Design review of a minibinder against a bacterial GIY-YIG domain-containing protein

The target was a bacterial GIY-YIG domain-containing protein.

Target sequence: MNVADLRPKPPHQVDFSLYSASRTPEYSGCYCLTNASGDILYIGQAASIRQRLSQHFDSDKRSANTIHGRISVAWWCEFNEAGISALERGWIESARLCDGNLPPLNRIGAPI

Starting binder sequence: RESAYEILKRLAEEGNLPEIEKILRDEGFSEEWIDIFMEYFSNSDRLRKPGLELLRAFLEKMEQ

All structures and effects described here were computed, and none has been confirmed by experiment.

The first candidate, I36L+E39Y+L47V+E53M, was predicted to bind worse than the starting design, which served as the template. In the template, binder Ile36 lay against target Arg7 and Pro8, binder Leu47 met target Glu93 and Leu97, and binder Glu39 and Glu53 formed salt bridges with target Arg7 and Arg89, respectively. The edits removed both acidic groups and reshaped the two hydrophobic side chains. No reliable pose emerged, and no single edit could be blamed.

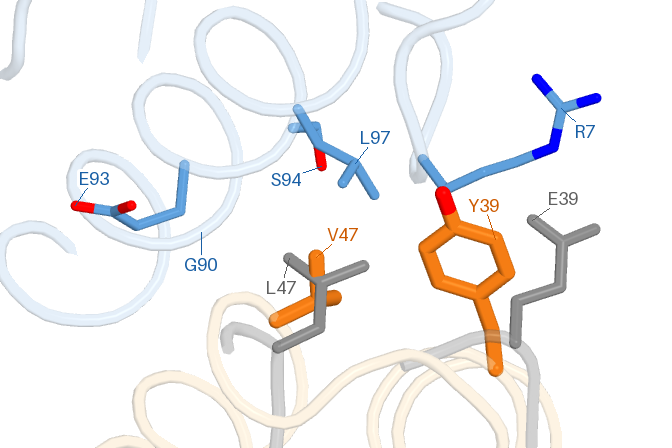
L47V and E39Y near target Arg7, Glu93 and Leu97, with old side chains in gray, new ones in orange and target residues in blue. Throughout, dashed lines are the polar contacts of just the one model drawn; the text counts only contacts that most of the models share.

W33F was predicted to be strongly deleterious. Trp33, in the binder's third helix, had rested on the target loop residues Pro8 and Phe79. The variant could not be placed with confidence, but the smaller phenylalanine ring may have been unable to span both.

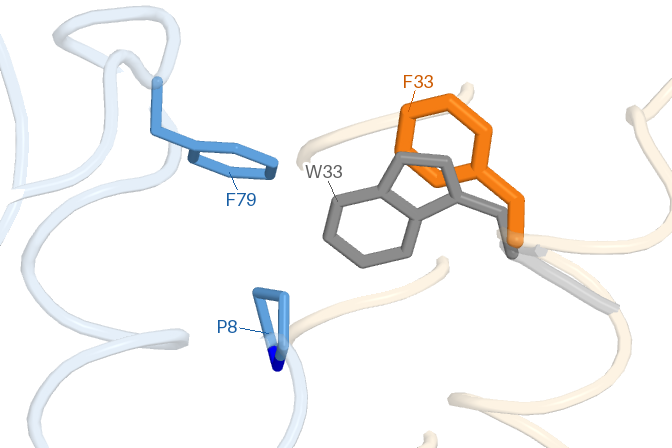
W33F laid onto the template's pose, beside target Pro8 and Phe79.

With R46I, predicted affinity was much lower. Arg46, in the binder's fourth helix, had formed a salt bridge with target Glu93 despite lying near the like charge of target Arg96. Isoleucine could not supply that pairing, and the binding mode became uncertain.

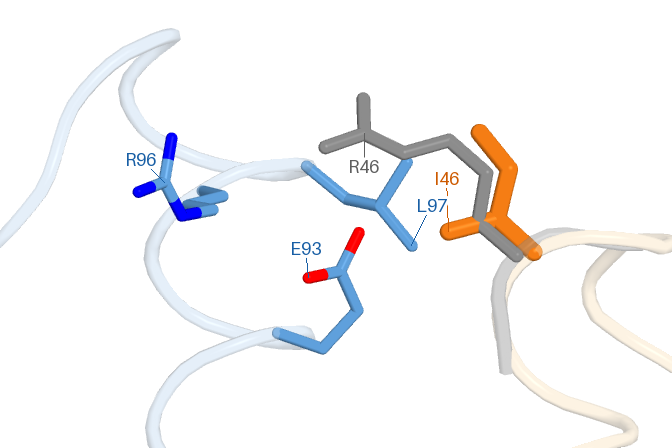
R46I superimposed on the template's pose, near target Glu93, Arg96 and Leu97.

R46N was also predicted to bind far worse, with no dependable pose. Asparagine can form hydrogen bonds but is short and uncharged, so polarity alone apparently could not replace arginine opposite target Glu93.

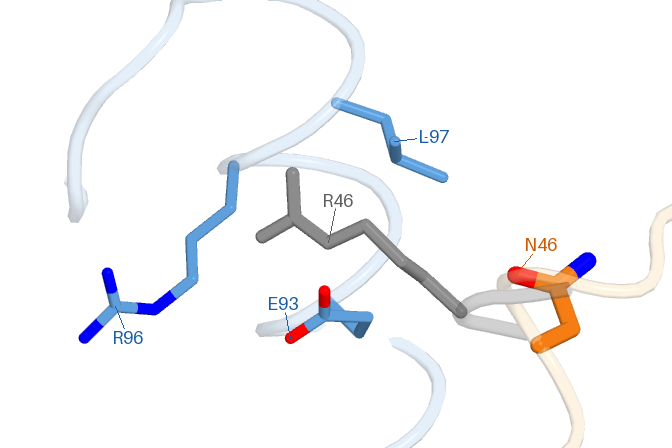
R46N set into the template's pose, with target Glu93, Arg96 and Leu97.

R46Y likewise lowered predicted affinity sharply and left the placement unresolved. Tyrosine offered more reach and a hydroxyl group, but no positive charge. Together, these replacements suggested that the attraction to target Glu93 outweighed any repulsion from target Arg96.

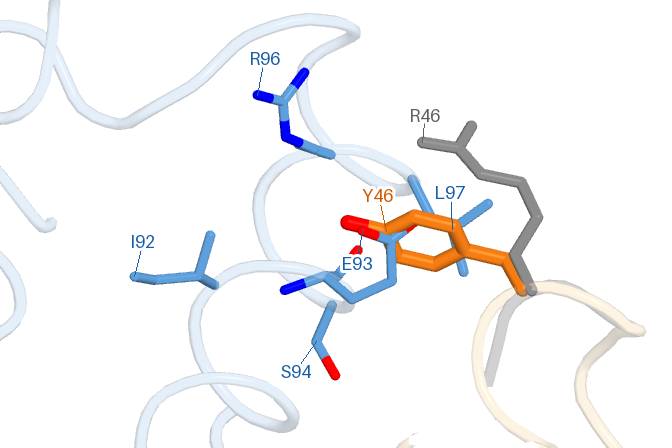
R46Y overlaid on the template's pose, near target Glu93, Arg96 and Leu97.

L47A was predicted to be highly deleterious. Binder Leu47 had leaned on Glu93 and Leu97, a helical turn apart on the target. The model found no convincing complex, plausibly because a methyl group left most of that surface uncovered.

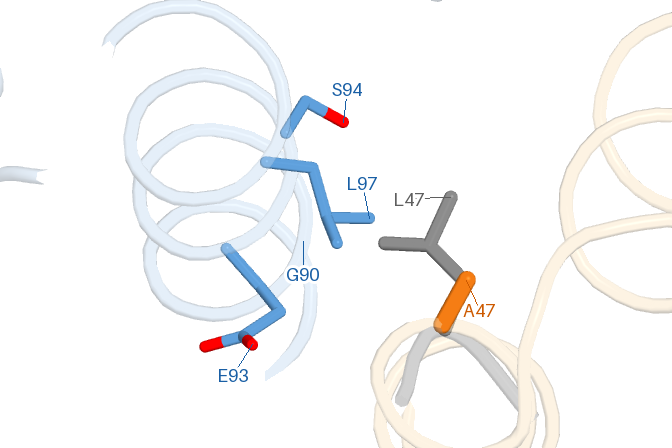
L47A laid onto the template's pose, facing target Gly90, Glu93, Ser94 and Leu97.

For Y40A, predicted binding was far worse and the pose unreliable. Tyr40, in the binder's third helix, had hydrogen-bonded to the backbone of target Arg7 while packing against that residue and target Gly90. Glycine leaves room on a helix surface for a large ring, and alanine presumably could neither fill that space nor reach the loop.

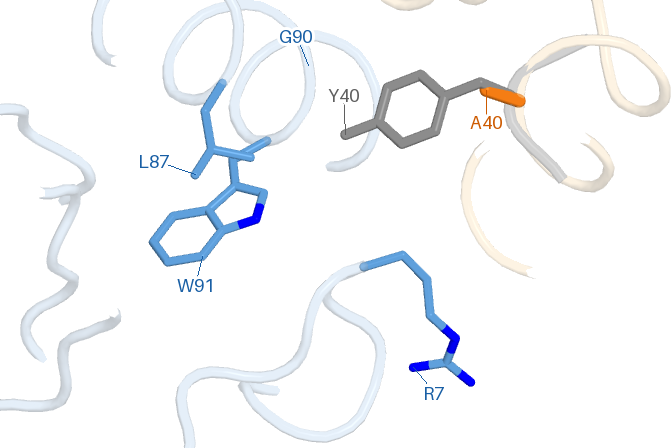
Y40A placed in the template's pose, with target Arg7, Leu87, Gly90 and Trp91.

L47T brought a large drop in predicted affinity, again without a trustworthy pose. Threonine is shorter and more polar than leucine, and less suited to a helix. As with alanine, the likely cost was hydrophobic reach toward target Glu93 and Leu97.

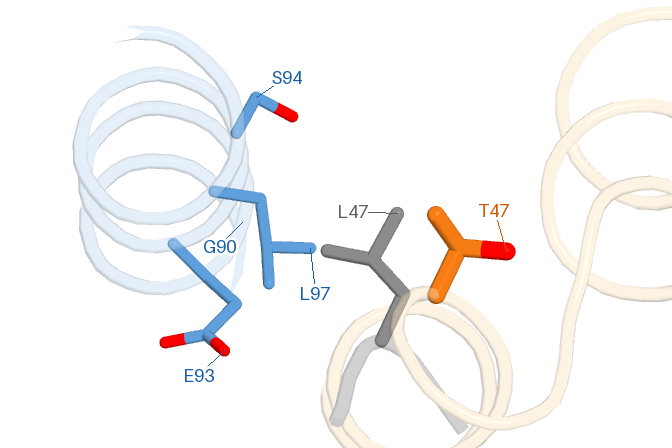
L47T beside target Gly90, Glu93, Ser94 and Leu97.

The candidate S44G+L47Q+E53N+L54M was predicted to bind much worse. In the template, the binder's loop residue Ser44 touched target Leu97, and binder Leu54 sat against target Phe79 and Leu87. The edits loosened the loop, made position 47 polar, removed the charge facing target Arg89 and put a more flexible chain at 54. With no credible pose, their contributions could not be separated.

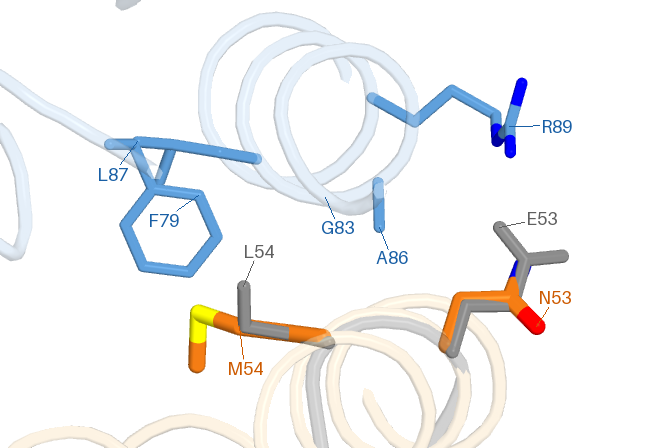
L54M and E53N laid onto the template's pose, near target Phe79, Leu87 and Arg89.

E39D was predicted to be neutral, so the template stayed unchanged. Glu39, in the binder's third helix, had both packed against target Arg7 and formed a salt bridge with it. The shorter aspartate kept the bridge but lost the packing, at no evident cost.

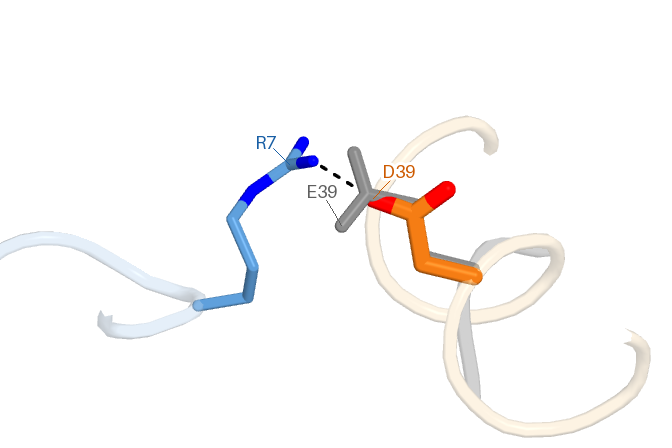
E39D next to target Arg7.

Predicted affinity fell steeply with E53F. Glu53, in the binder's fourth helix, had paired with target Arg89, and the variant had no well-defined pose. Either the lost charge or the awkward bulk of a ring could have been responsible.

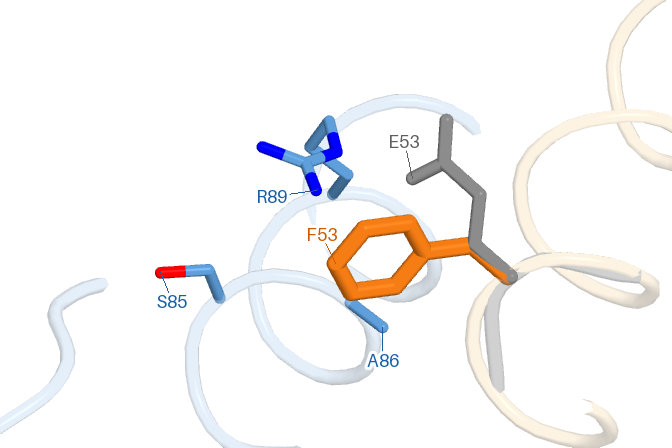
E53F superimposed on the template's pose, near target Ser85, Ala86 and Arg89.

Y40R+L47A+L54I+K61R was predicted to be strongly deleterious and yielded no secure placement. It replaced the ring facing target Arg7 with a like charge, trimmed position 47, shifted the branch point at 54 and altered the binder lysine that touched target Asn80. L47A had been very costly alone, so the result said little about the other edits.

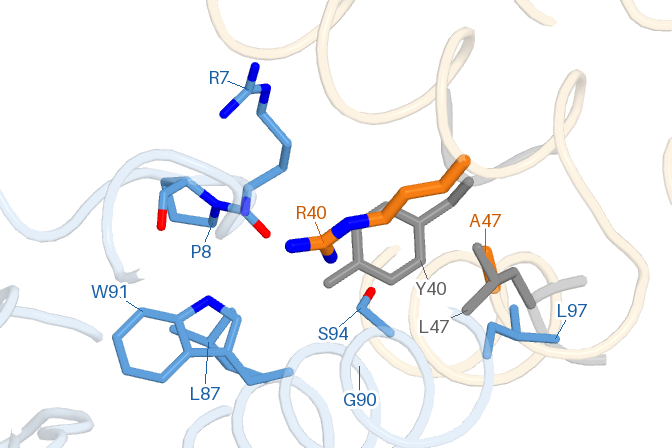
Y40R and L47A overlaid on the template's pose, with target Arg7, Gly90 and Leu97.

K22R+Y40F+L54I+F58Q was predicted to bind far worse, and its pose was uncertain. Binder Lys22 had made no consistent target contact, whereas binder Phe58 had rested on target Phe79. Y40F kept the ring but removed the hydroxyl, the probable hydrogen-bonding partner of the target Arg7 backbone. That made it a suspect, although it was never tested alone.

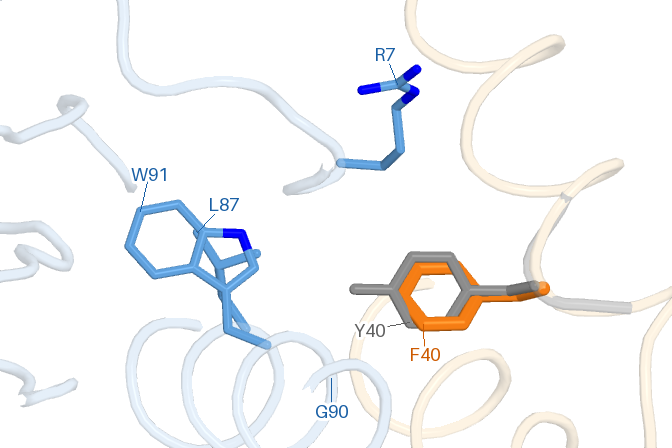
Y40F set into the template's pose, near target Arg7, Leu87, Gly90 and Trp91.

A57S was predicted to be beneficial and became the template. Ala57, in the binder's fourth helix, had only grazed target Gly83. Serine also brushed target Phe79 and Ala82, and binder Pro50 gained contact with target Arg89. A slightly larger side chain may have fitted this close approach of helices more snugly, but such light contacts did not fully explain the gain.

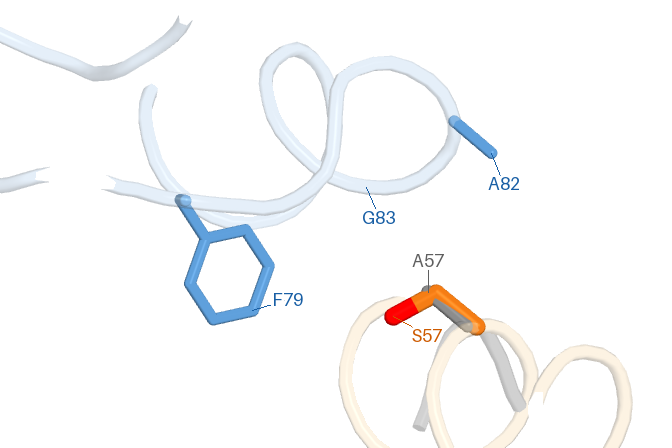
A57S beside target Phe79, Ala82 and Gly83.

E39W raised predicted affinity and was carried forward alongside A57S. Tryptophan gave up the salt bridge with target Arg7 but still packed against it, while binder Pro50 lost its contact with target Arg89. An indole offers arginine a broad surface and a possible cation–π interaction. This may have been worth more than the ion pair formed by either glutamate or aspartate.

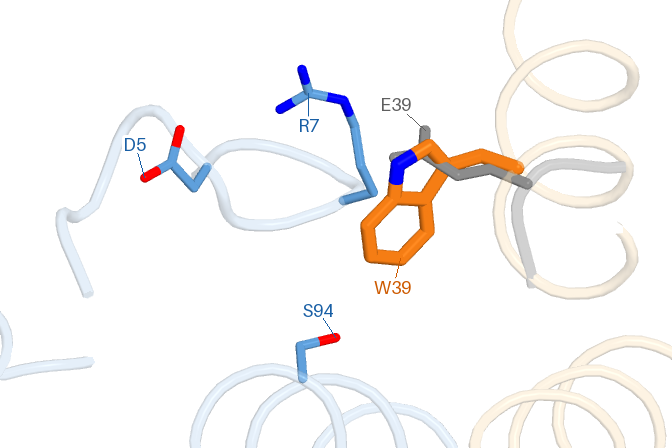
E39W with target Asp5, Arg7 and Ser94.

On this template, Y40S was predicted to be highly deleterious, leaving no reliable pose. Serine retained a hydroxyl but lacked the ring that had covered target Gly90 and reached the Arg7 backbone. As with alanine, a small side chain seemed unable to link the target's loop and helix.

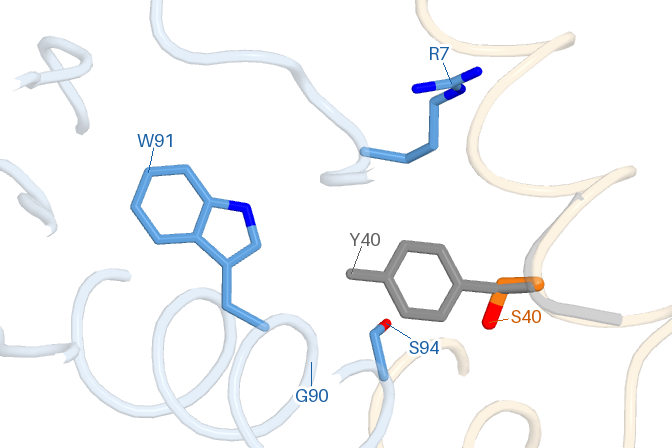
Y40S laid onto the template's pose, near target Arg7, Gly90, Trp91 and Ser94.

L54F gave much lower predicted affinity. In the current template, Leu54 of the binder's fourth helix contacted target Phe79, Ala86 and Leu87. Phenylalanine kept Phe79 and Leu87 but lost Ala86, and binder Pro50 regained target Arg89. These modest changes hardly accounted for so large a penalty, though a rigid ring may have fitted the hydrophobic patch poorly.

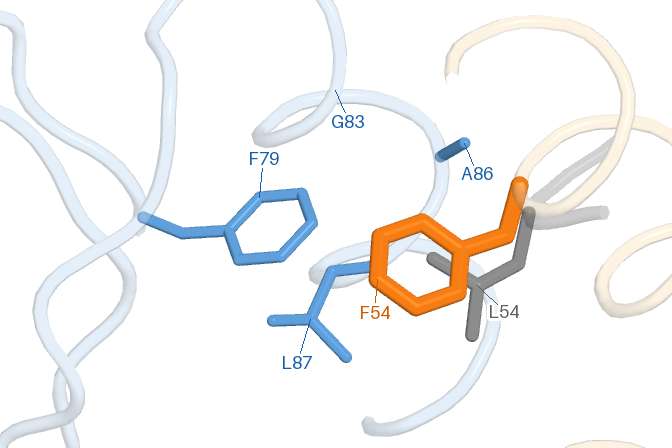
L54F among target Phe79, Gly83, Ala86 and Leu87.

L54I was predicted to bind better and joined the template. Isoleucine kept the contacts with target Ala86 and Leu87 while giving up Phe79. Since it is the same size as leucine, the gain probably reflected shape, with a compact branched chain settling well against the target helix. The edit had appeared in two poorly scoring combinations, which had concealed its predicted value.

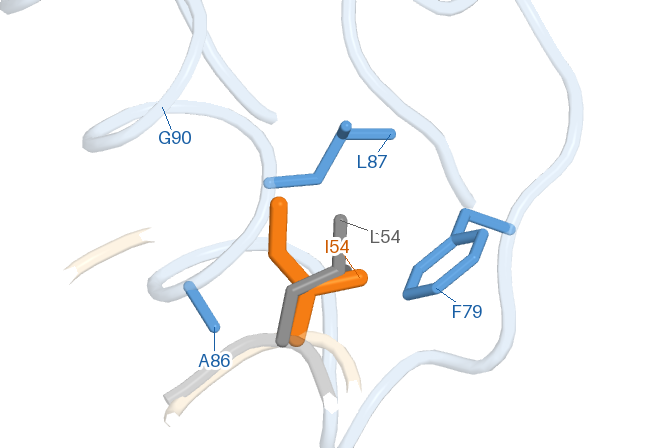
L54I against target Phe79, Ala86, Leu87 and Gly90.

S44T+P50I+F58Q+K61E was predicted to be beneficial and became the template. Where binder Pro50 had touched only target Glu93, Ile50 also reached Arg89 and Gly90. Binder Thr44, Gln58 and Glu61 kept their predecessors' contacts with target Leu97, Phe79 and Asn80, respectively. Binder Ile54 picked up target Phe79, while binder Arg46 and Leu47 lost contact with target Leu97. Replacing a helical proline with isoleucine could have improved both packing and backbone hydrogen bonding, but no edit was isolated, so the credit belonged to the set.

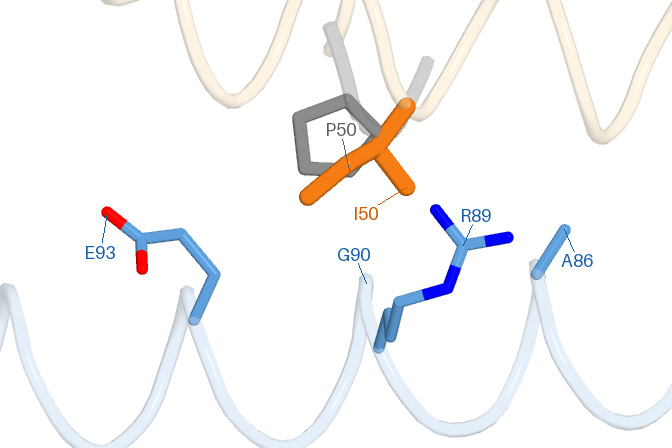
P50I facing target Ala86, Arg89, Gly90 and Glu93.

That candidate was the best design overall, carrying E39W+S44T+P50I+L54I+A57S+F58Q+K61E. It was predicted to bind far better than the starting design, and its interface was modelled with confidence.

Final binder sequence: RESAYEILKRLAEEGNLPEIEKILRDEGFSEEWIDIFMWYFSNTDRLRKIGLEILRSQLEEMEQ

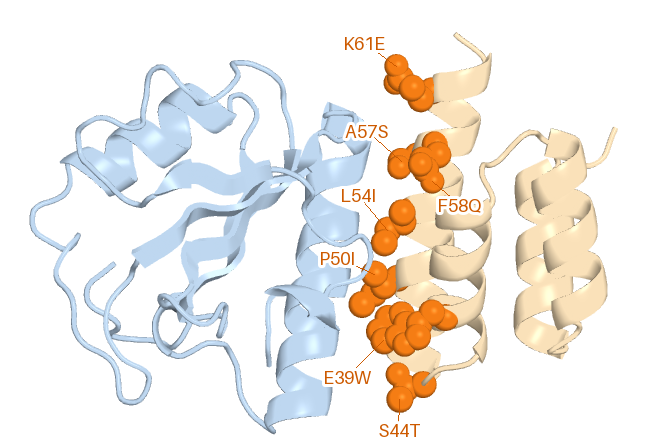
The final complex, with the target in pale blue, the binder in pale orange and side chains that differ from the start as orange spheres.

The predictions favored a binder that covered the target's Arg7–Pro8 loop and Phe79 with large hydrophobic side chains. Binder Trp33 spanned Pro8 and Phe79, Ile36 lay on Arg7 and Pro8, and tryptophan at 39 suited Arg7 better than an acid. Binder Tyr40 linked the Arg7 backbone to target Gly90. Along the target's helical face, they favored a long, positively charged residue at binder 46 opposite Glu93, leucine at 47, isoleucine at 54 against Ala86 and Leu87, and serine at 57. Binder Thr44, Ile50, Gln58 and Glu61 were supported only as a group. Glu53 was retained, although its salt bridge with target Arg89 was not among the final contacts. The changes to avoid, by these predictions, were shrinking binder residues 33, 40 or 47, removing the charge at 46, and placing phenylalanine at 53 or 54.